# Side-chain swaps in a minibinder against Pla110_34270

The target was the UPF0235 protein Pla110_34270 from Planctomycetaceae.

Target sequence: MLLPTISDHPDGLILPLKVSPKAKRNGVTGIHDDQLKISVTAVPEKGKANLAVLKLLAKELSIARSQLEILRGDTSPQKQVLLRNISRDELESQLTSLLQE

Starting minibinder, 93 residues: SKYEGLSPAEIEALFEEQRRRVAEALDSYIKDDEDATLEEYLEFVEKTVRNLFKNIPGITEEKIQEQIREFSAIARERYREVQREVEERRRRQ

Here is the predicted structure of the unmutated complex.
């Protein structure tokens, strides 16, 4: 299974995202350039899209939202998200299941 | 995987850690989505229990179902609490 490129960070793992705001539905839509593609219905302004992205990830990955932080790309469709307290094996397992749906 | 070769005591500790993680994820989900339906709460519980328990050595479907039942009961009670709070706020407006 092709997965996004997961990087190491001192505090956890980095998951690269490609985000499409103002979409018809919230959801994970695939992989683009080794980044996890995410659509959110929220507009990109005032952090609304960022909050929607974090809520969607927490729900889909079965983790608490406090485990997530946007490290890079606050205002960009290309973002890097830090995930705390999850092993690489666990994250890859959950992404594999998610991308097979 | 990293769970291979665990002693019975280490497997039990892993089981309890994953239960703690389910509880944390459920609490976070509930706080984030005031508009979620009971069906959505229960779907989240099942998905989360299965995700966090599937790689525990020796895990059985019976054990997974036991955890789904336990956390579903918790989710139903939390749902009722949330609906009560939402209704109370509506009355004050």
């Amino acid at each position: 299974m092709l997965l996004p490129t997961i990087s190491d960070h001192p505090d956890g793992l980095i998951l690269p995202l490609k985000v499409s705001p103002k979409a018809k539905r919230n959801g994970v839509t695939g992989i683009h350039d080794d980044q996890l593609k995410i659509s959110v219905t929220a507009v990109p302004e005032k952090g609304k899209a960022n909050l929607a992205v974090l809520k969607l990830l927490a729900k889909e990955l079965s983790i608490a939202r406090s485990q997530l932080e946007i490290l890079r790309g606050d205002t960009s469709p290309q973002k890097q998200v830090l995930l705390r307290n999850i092993s690489r094996d666990e994250l890859e397992s959950q992404l594999t299941s998610l991308l097979q749906e | 995987s990293k769970y291979e070769g665990l002693s019975p005591a280490e497997i039990e500790a892993l089981f309890e850690e994953q239960r703690r993680r389910v509880a944390e994820a459920l609490d976070s989900y509930i706080k984030d989505d005031e508009d979620a339906t009971l069906e959505e709460y229960l779907e989240f519980v099942e998905k989360t229990v299965r995700n966090l328990f599937k790689n525990i050595p020796g895990i059985t479907e019976e054990k997974i179902q036991e955890q789904i039942r336990e956390f579903s009961a918790i989710a139903r009670e939390r749902y009722r609490e949330v609906q009560r709070e939402v209704e109370e706020r509506r009355r004050r407006q």

Every structure and binding outcome here was computed, and none was measured in the lab.

1. The first variant combined Y3R, T48H, N51L and K54N. On the binder's second helix, Thr48 and Asn51 hydrogen-bonded to target Ser62, and Lys54 to target Ser93 and Ser97. Binder Tyr3, in a loop, had no steady partner. Predicted binding was far weaker, and the variant could not be placed reliably on the target. Disturbing several hydrogen bonds at once may have been the cause, but no single swap could be blamed.

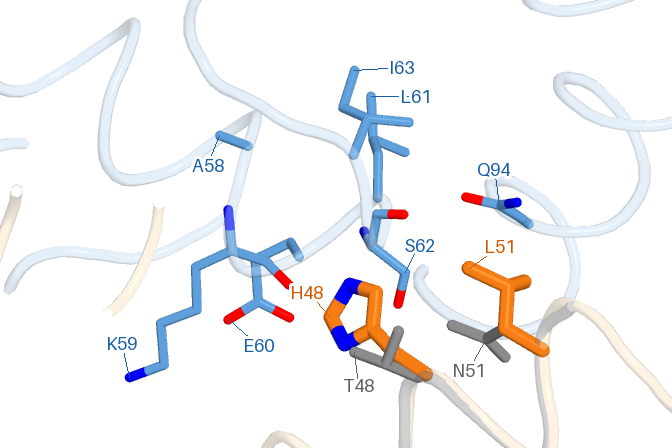
N51L and T48H overlaid on the earlier pose near target Ser62 and Gln94, with old side chains gray, new ones orange and target residues blue. The close-ups each come from a single predicted structure, whose polar contacts are dashed; the text goes by what most predictions agree on, which may be fewer bonds.

2. A25Y changed an alanine on the binder's first helix that rested against Ile63 in a target loop. The swap was predicted to be highly deleterious. No convincing complex emerged. Alanine's methyl group lets a helix lie very close to its partner, and there was probably no room for a tyrosine ring.

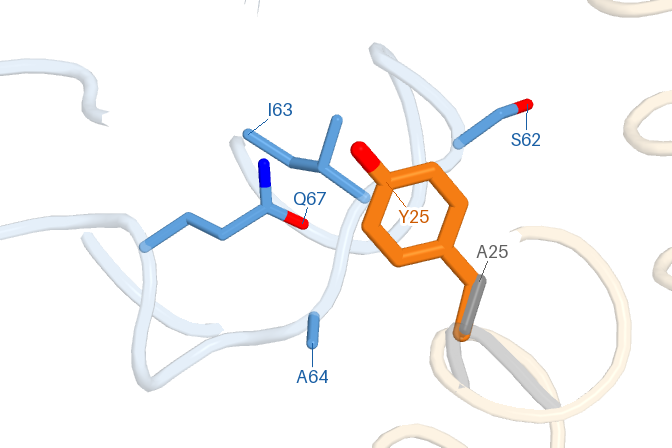
A25Y overlaid on the earlier pose beside target Ser62, Ile63 and Ala64.

3. Q18H, S28N, F44L and K47L came together. On the binder's first helix, Gln18 grazed target Glu90, while Ser28 lay against target Ala64 and hydrogen-bonded to the backbone of target Arg65. On the second, Phe44 leaned on target Lys59, and Lys47 formed salt bridges with target Glu60 and Glu101. The result was much weaker predicted binding, with no dependable pose. Leucine cannot form salt bridges, which offers one explanation, though the other swaps may also have mattered.

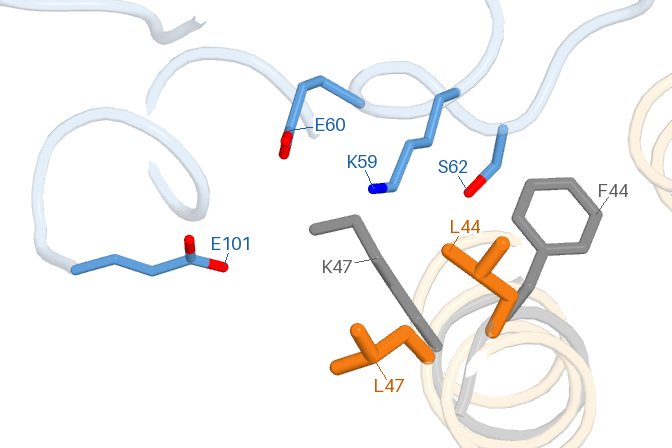
K47L and F44L overlaid on the earlier pose near target Lys59, Glu60 and Glu101.

4. K2R altered a loop residue near the binder's N-terminus that only brushed target Ser87 and Asp89. It was predicted to be neutral, so the starting design remained the incumbent. Arginine made the same glancing contacts, and keeping the charge at such a peripheral spot probably changed little.

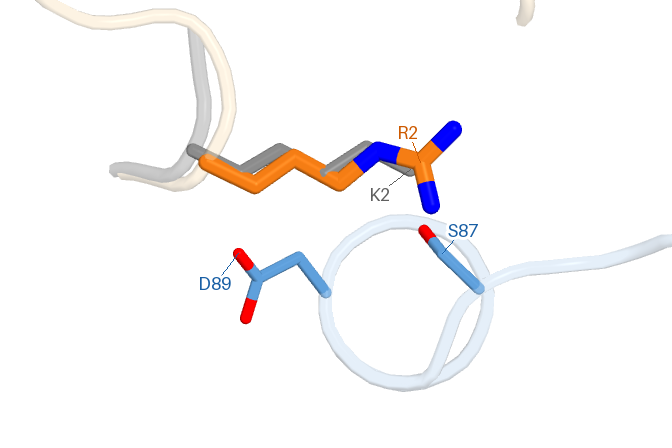
K2R beside target Ser87 and Asp89.

5. N51Q lengthened the binder amide that hydrogen-bonded to target Ser62. Predicted binding stayed about the same, and the swap was not kept. Gln51 lay against target Gln94 instead. Binder Lys47 gained hydrogen bonds to the backbone of target Lys59 and Glu60, while binder Lys54 lost its bond to target Ser97. The gains and losses may have cancelled out.

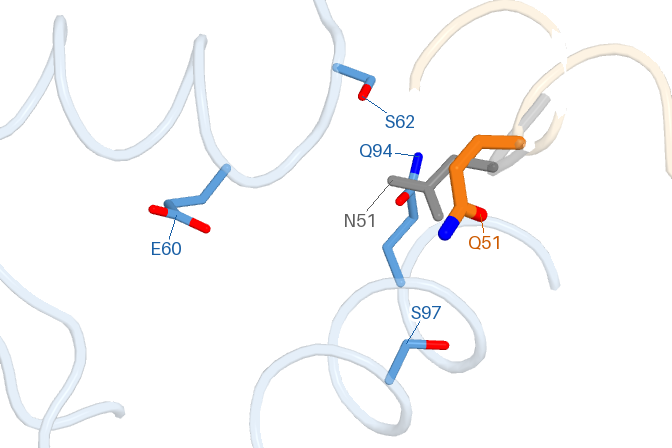
N51Q with target Glu60, Ser62, Gln94 and Ser97.

6. D32P replaced an aspartate on the binder's first helix that sat against target Lys55 and Arg65, making a backbone hydrogen bond to the lysine and a salt bridge with the arginine. Predicted binding became far weaker. Pro32 had no lasting contact, and the binder shifted. New interactions appeared, including a salt bridge from binder Glu40 to target Lys55, but binder Ala25 left target Ile63 and binder Thr48 lost its bond to target Ser62. Proline both removes the charge and tends to distort helices, and either could explain the shift.

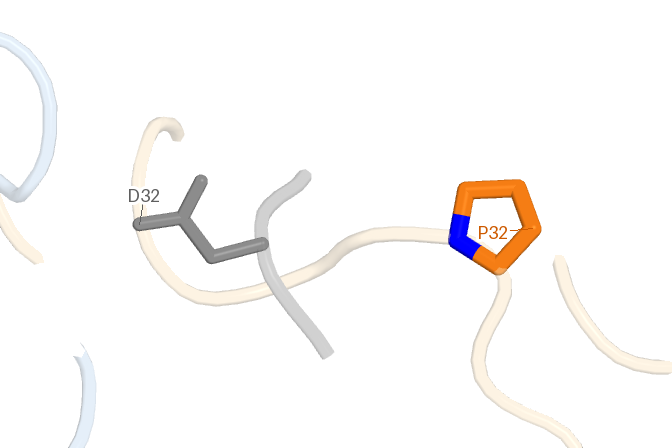
D32P with the earlier binder overlaid on the new pose and no target residue near enough to draw.

7. This variant carried Q18E, A23I, N51R and F53L. Binder Gln18 lightly touched target Glu90 and binder Asn51 bonded to target Ser62, while the binder's Ala23 and Phe53 had no steady partners. The set was predicted to be strongly deleterious. Glu18 now sat near the like charge of target Glu90, Arg51 bonded to the backbone of target Glu60, and binder Lys47 no longer nestled against that glutamate. Ile23 and Leu53 stayed out of contact. Charge repulsion was a plausible contributor, though it was not tested alone.

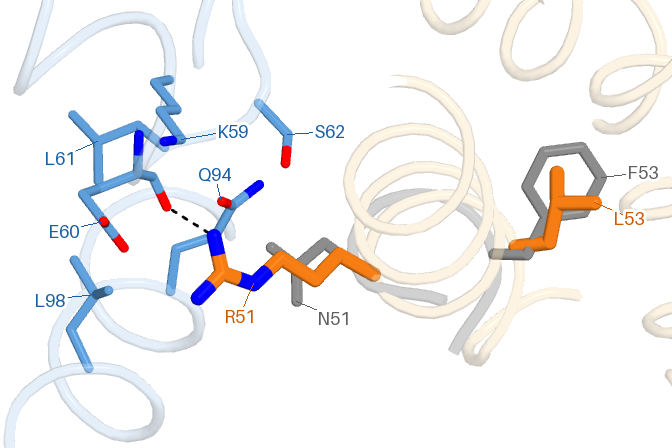
N51R and F53L with target Glu60, Ser62 and Gln94.

8. Next came Y3L, R21A, N51K and K54N. Arg21, on the binder's first helix, formed a salt bridge with target Glu90. Binder Asn51 bonded to target Ser62 and binder Lys54 to target Ser93 and Ser97, while Tyr3 had no regular contact. Binding was predicted to be much weaker, and no trustworthy pose was found. Giving up the salt bridge and those hydrogen bonds together may have left too little to position the binder.

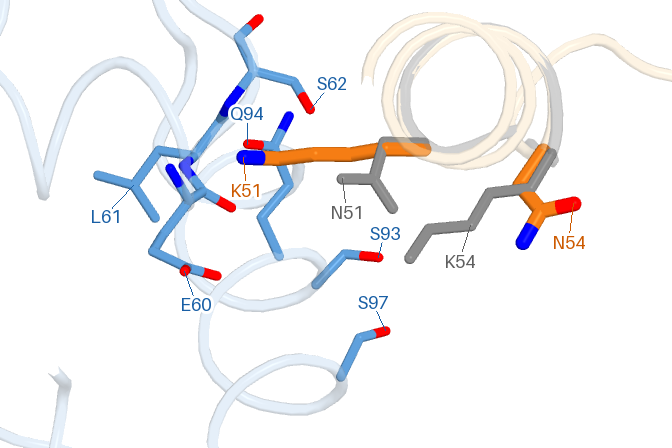
N51K and K54N overlaid on the earlier pose near target Ser62, Ser93 and Ser97.

9. Y29H exchanged the ring on the binder's first helix that lay against target Lys59. The predicted effect was neutral, and the incumbent stayed. His29 kept that contact, suggesting that a smaller ring could serve here. Elsewhere, binder Asn51 gained packing and a hydrogen bond with target Gln94, perhaps offsetting the bond that binder Thr48 lost to target Ser62.

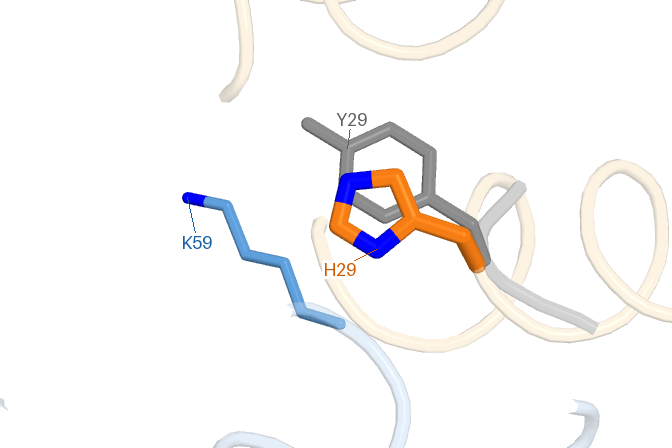
Y29H beside target Lys59.

10. A13E, A23R, A25V and T48S were tried as a group. Binder Ala25 touched target Ile63, and binder Thr48 both packed against and bonded to target Ser62. The other two alanines had no steady contacts. Predicted binding was weaker. Val25 touched target Ser62 as well as Ile63, Ser48 kept the hydrogen bond but lost the packing, and Glu13 and Arg23 found no partners. Crowding by valine or the loss of threonine's methyl group could have been responsible.

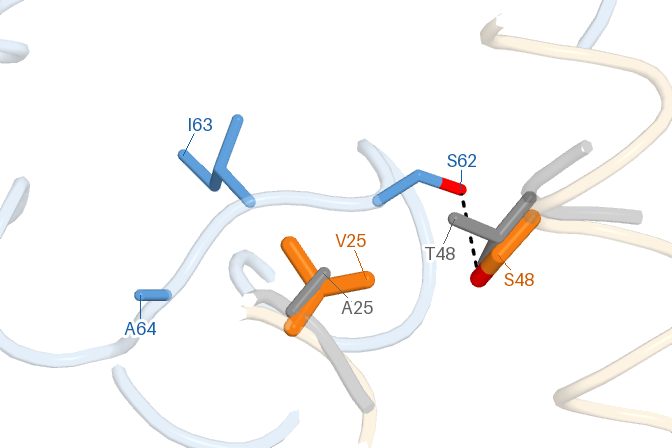
A25V and T48S with target Ser62, Ile63 and Ala64.

11. L52H replaced a leucine on the binder's second helix that skimmed target Ser62 and Gln94. The swap was predicted to be beneficial, and this variant became the incumbent. His52 hydrogen-bonded to the backbone of target Ser62. The binder's Arg21 and Lys47 also gained bonds to the target backbone, at Asn85 and Glu60 respectively. Histidine probably suited this polar patch because it offers hydrogen bonding at roughly leucine's size.

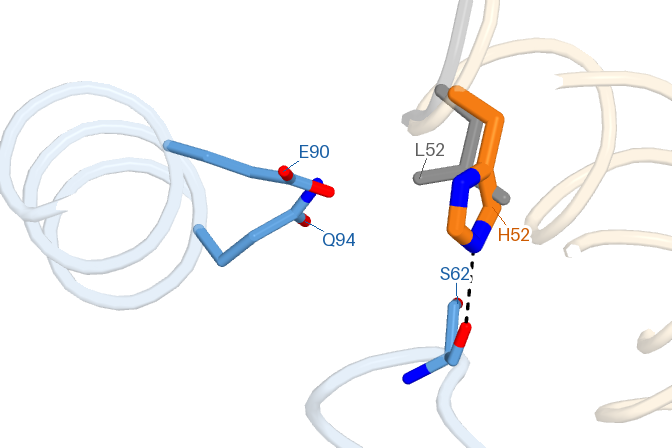
L52H with target Ser62, Glu90 and Gln94.

12. T48H was now made alone on the new incumbent, where Thr48 still touched and bonded to target Ser62. Predicted binding was far weaker, and the binder had no reliable placement. An imidazole ring was probably too bulky this close to the target loop. This swap may therefore have been enough to account for the first variant's result.

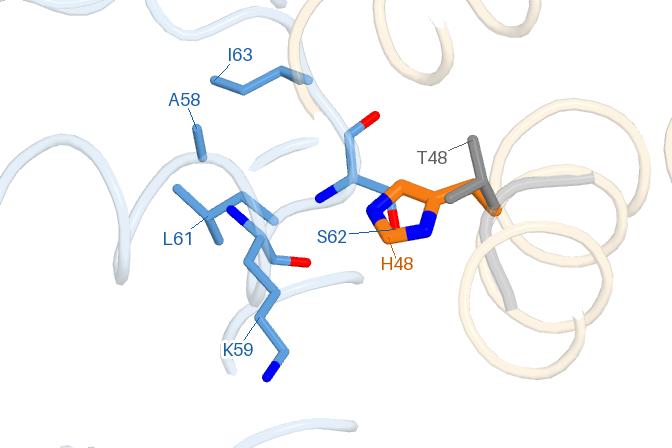
T48H overlaid on the earlier pose near target Lys59, Leu61 and Ser62.

13. Y29F, D32P, K47R and H52N all altered contacting residues. Binder Tyr29 met target Lys59, Asp32 held target Lys55 and Arg65, Lys47 paired with target Glu60, and His52 bonded to the backbone of target Ser62. Together the swaps were predicted to be severely deleterious, leaving no credible pose. Proline was the leading suspect, given its effect alone, so little could be learned about the other three.

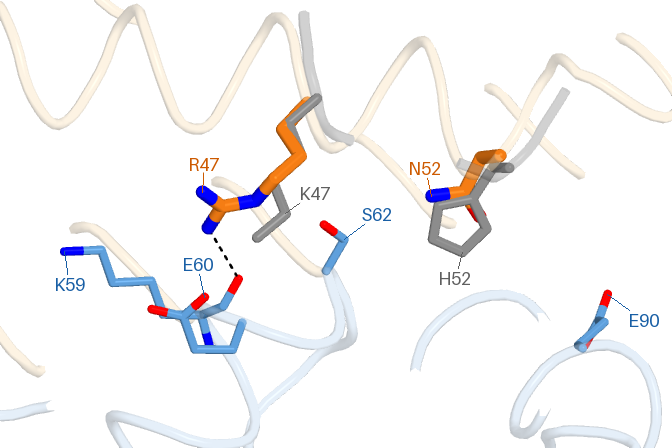
K47R and H52N with target Glu60, Ser62 and Glu90.

14. Another variant joined D32N, N51E, K54F and N55A. In the incumbent, Asp32 formed its salt bridge with target Arg65, Asn51 bonded to target Ser62 and Gln94, Lys54 bonded to target Ser93, and Asn55 just reached that same serine. Much weaker predicted binding followed. With no well-defined complex to inspect, the loss of the salt bridge and the disruption of hydrogen bonds were only likely causes.

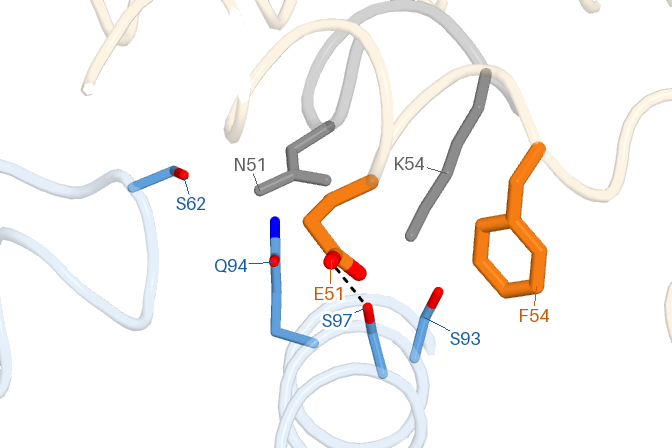
N51E and K54F with target Ser62, Ser93, Gln94 and Ser97.

15. Q18K changed a glutamine on the binder's first helix that had no steady target contact in the incumbent. Predicted binding was stronger, and the swap was carried forward alongside L52H. Lys18 formed a salt bridge with target Glu90. A long, positive side chain apparently suited this acidic neighbor, consistent with the far weaker prediction for the variant that included glutamate here. The histidine tried earlier, also among other swaps, would have been shorter and mostly uncharged.

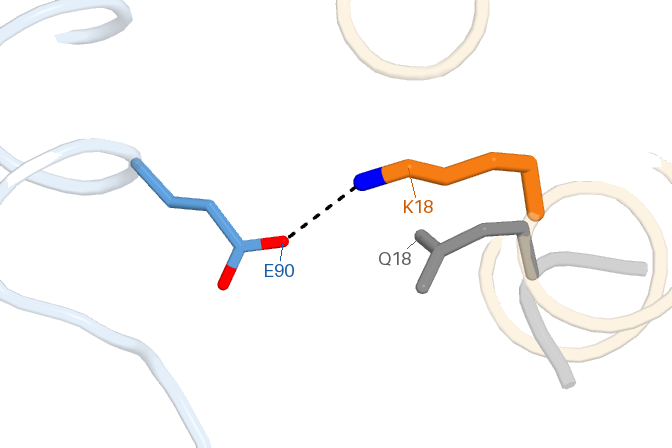
Q18K beside target Glu90.

16. D27E lengthened an acidic residue on the binder's first helix that had no regular partner on the target. Predicted binding was essentially unchanged, and the incumbent was retained. Glu27 made no steady contact either, so the target probably faced much the same surface.

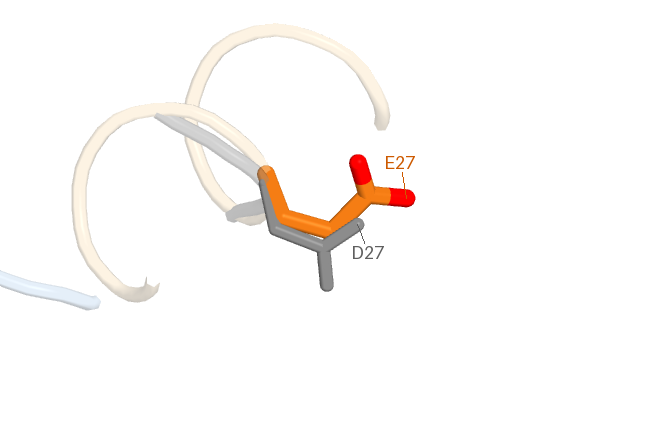
D27E, with no target residue close enough to show.

17. R21Q, D27E, N55M and I74R were made together. Binder Arg21 bonded to the backbone of target Asn85, and Asn55, on the second helix, grazed target Ser93. Neither Asp27 nor Ile74, on the binder's third helix, had a steady contact. The combination was predicted to be beneficial and became the incumbent. Met55 lay across target Asp89, Glu90 and Ser93, Gln21 only brushed target Asn85 and Glu90, and Glu27 and Arg74 had no partners. The binder's Ser1 and Tyr3 also gained contacts with target Asp89, and its Phe44 with target Ser62. Methionine's flexible chain may have helped by covering more of the target helix, but no variant isolated it.

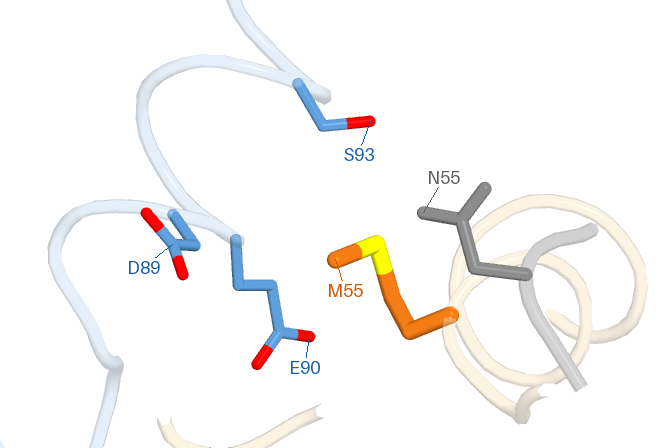
N55M with target Asp89, Glu90 and Ser93.

That variant was the best overall, carrying Q18K, R21Q, D27E, L52H, N55M and I74R. Its predicted binding was far stronger than the starting design's, and its interface was modelled with confidence.

Final sequence: SKYEGLSPAEIEALFEEKRRQVAEALESYIKDDEDATLEEYLEFVEKTVRNHFKMIPGITEEKIQEQIREFSARARERYREVQREVEERRRRQ

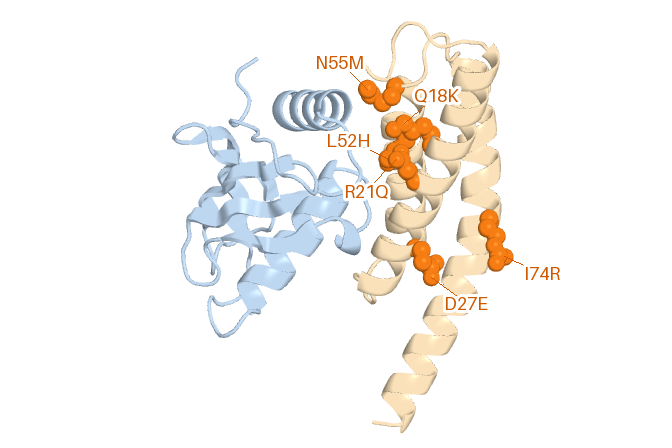
The final complex, with the target pale blue, the binder pale orange and side chains that differ from the start as orange spheres.

The predictions favor a binder that fits two helices closely around the target's Ser62–Ala64 loop. That calls for small side chains at binder Ala25, Ser28 and Thr48, with hydrogen-bonding groups at Asn51 and His52. Rings at binder positions 29 and 44 cover target Lys59. Histidine was tolerated at 29, as was glutamine at 51.

Around that center, the predictions favor complementary charges: binder Asp32 for target Arg65, binder Lys47 for target Glu60, and binder Lys18 for target Glu90. Along the target helix spanning Asp89 to Ser97, the best design used binder Lys54 for hydrogen bonding and Met55 for packing, although neither position was tested alone. The clearest things to avoid are bulky rings at binder positions 25 and 48 and proline at 32. A negative charge at 18 also looks unfavorable, on less direct evidence.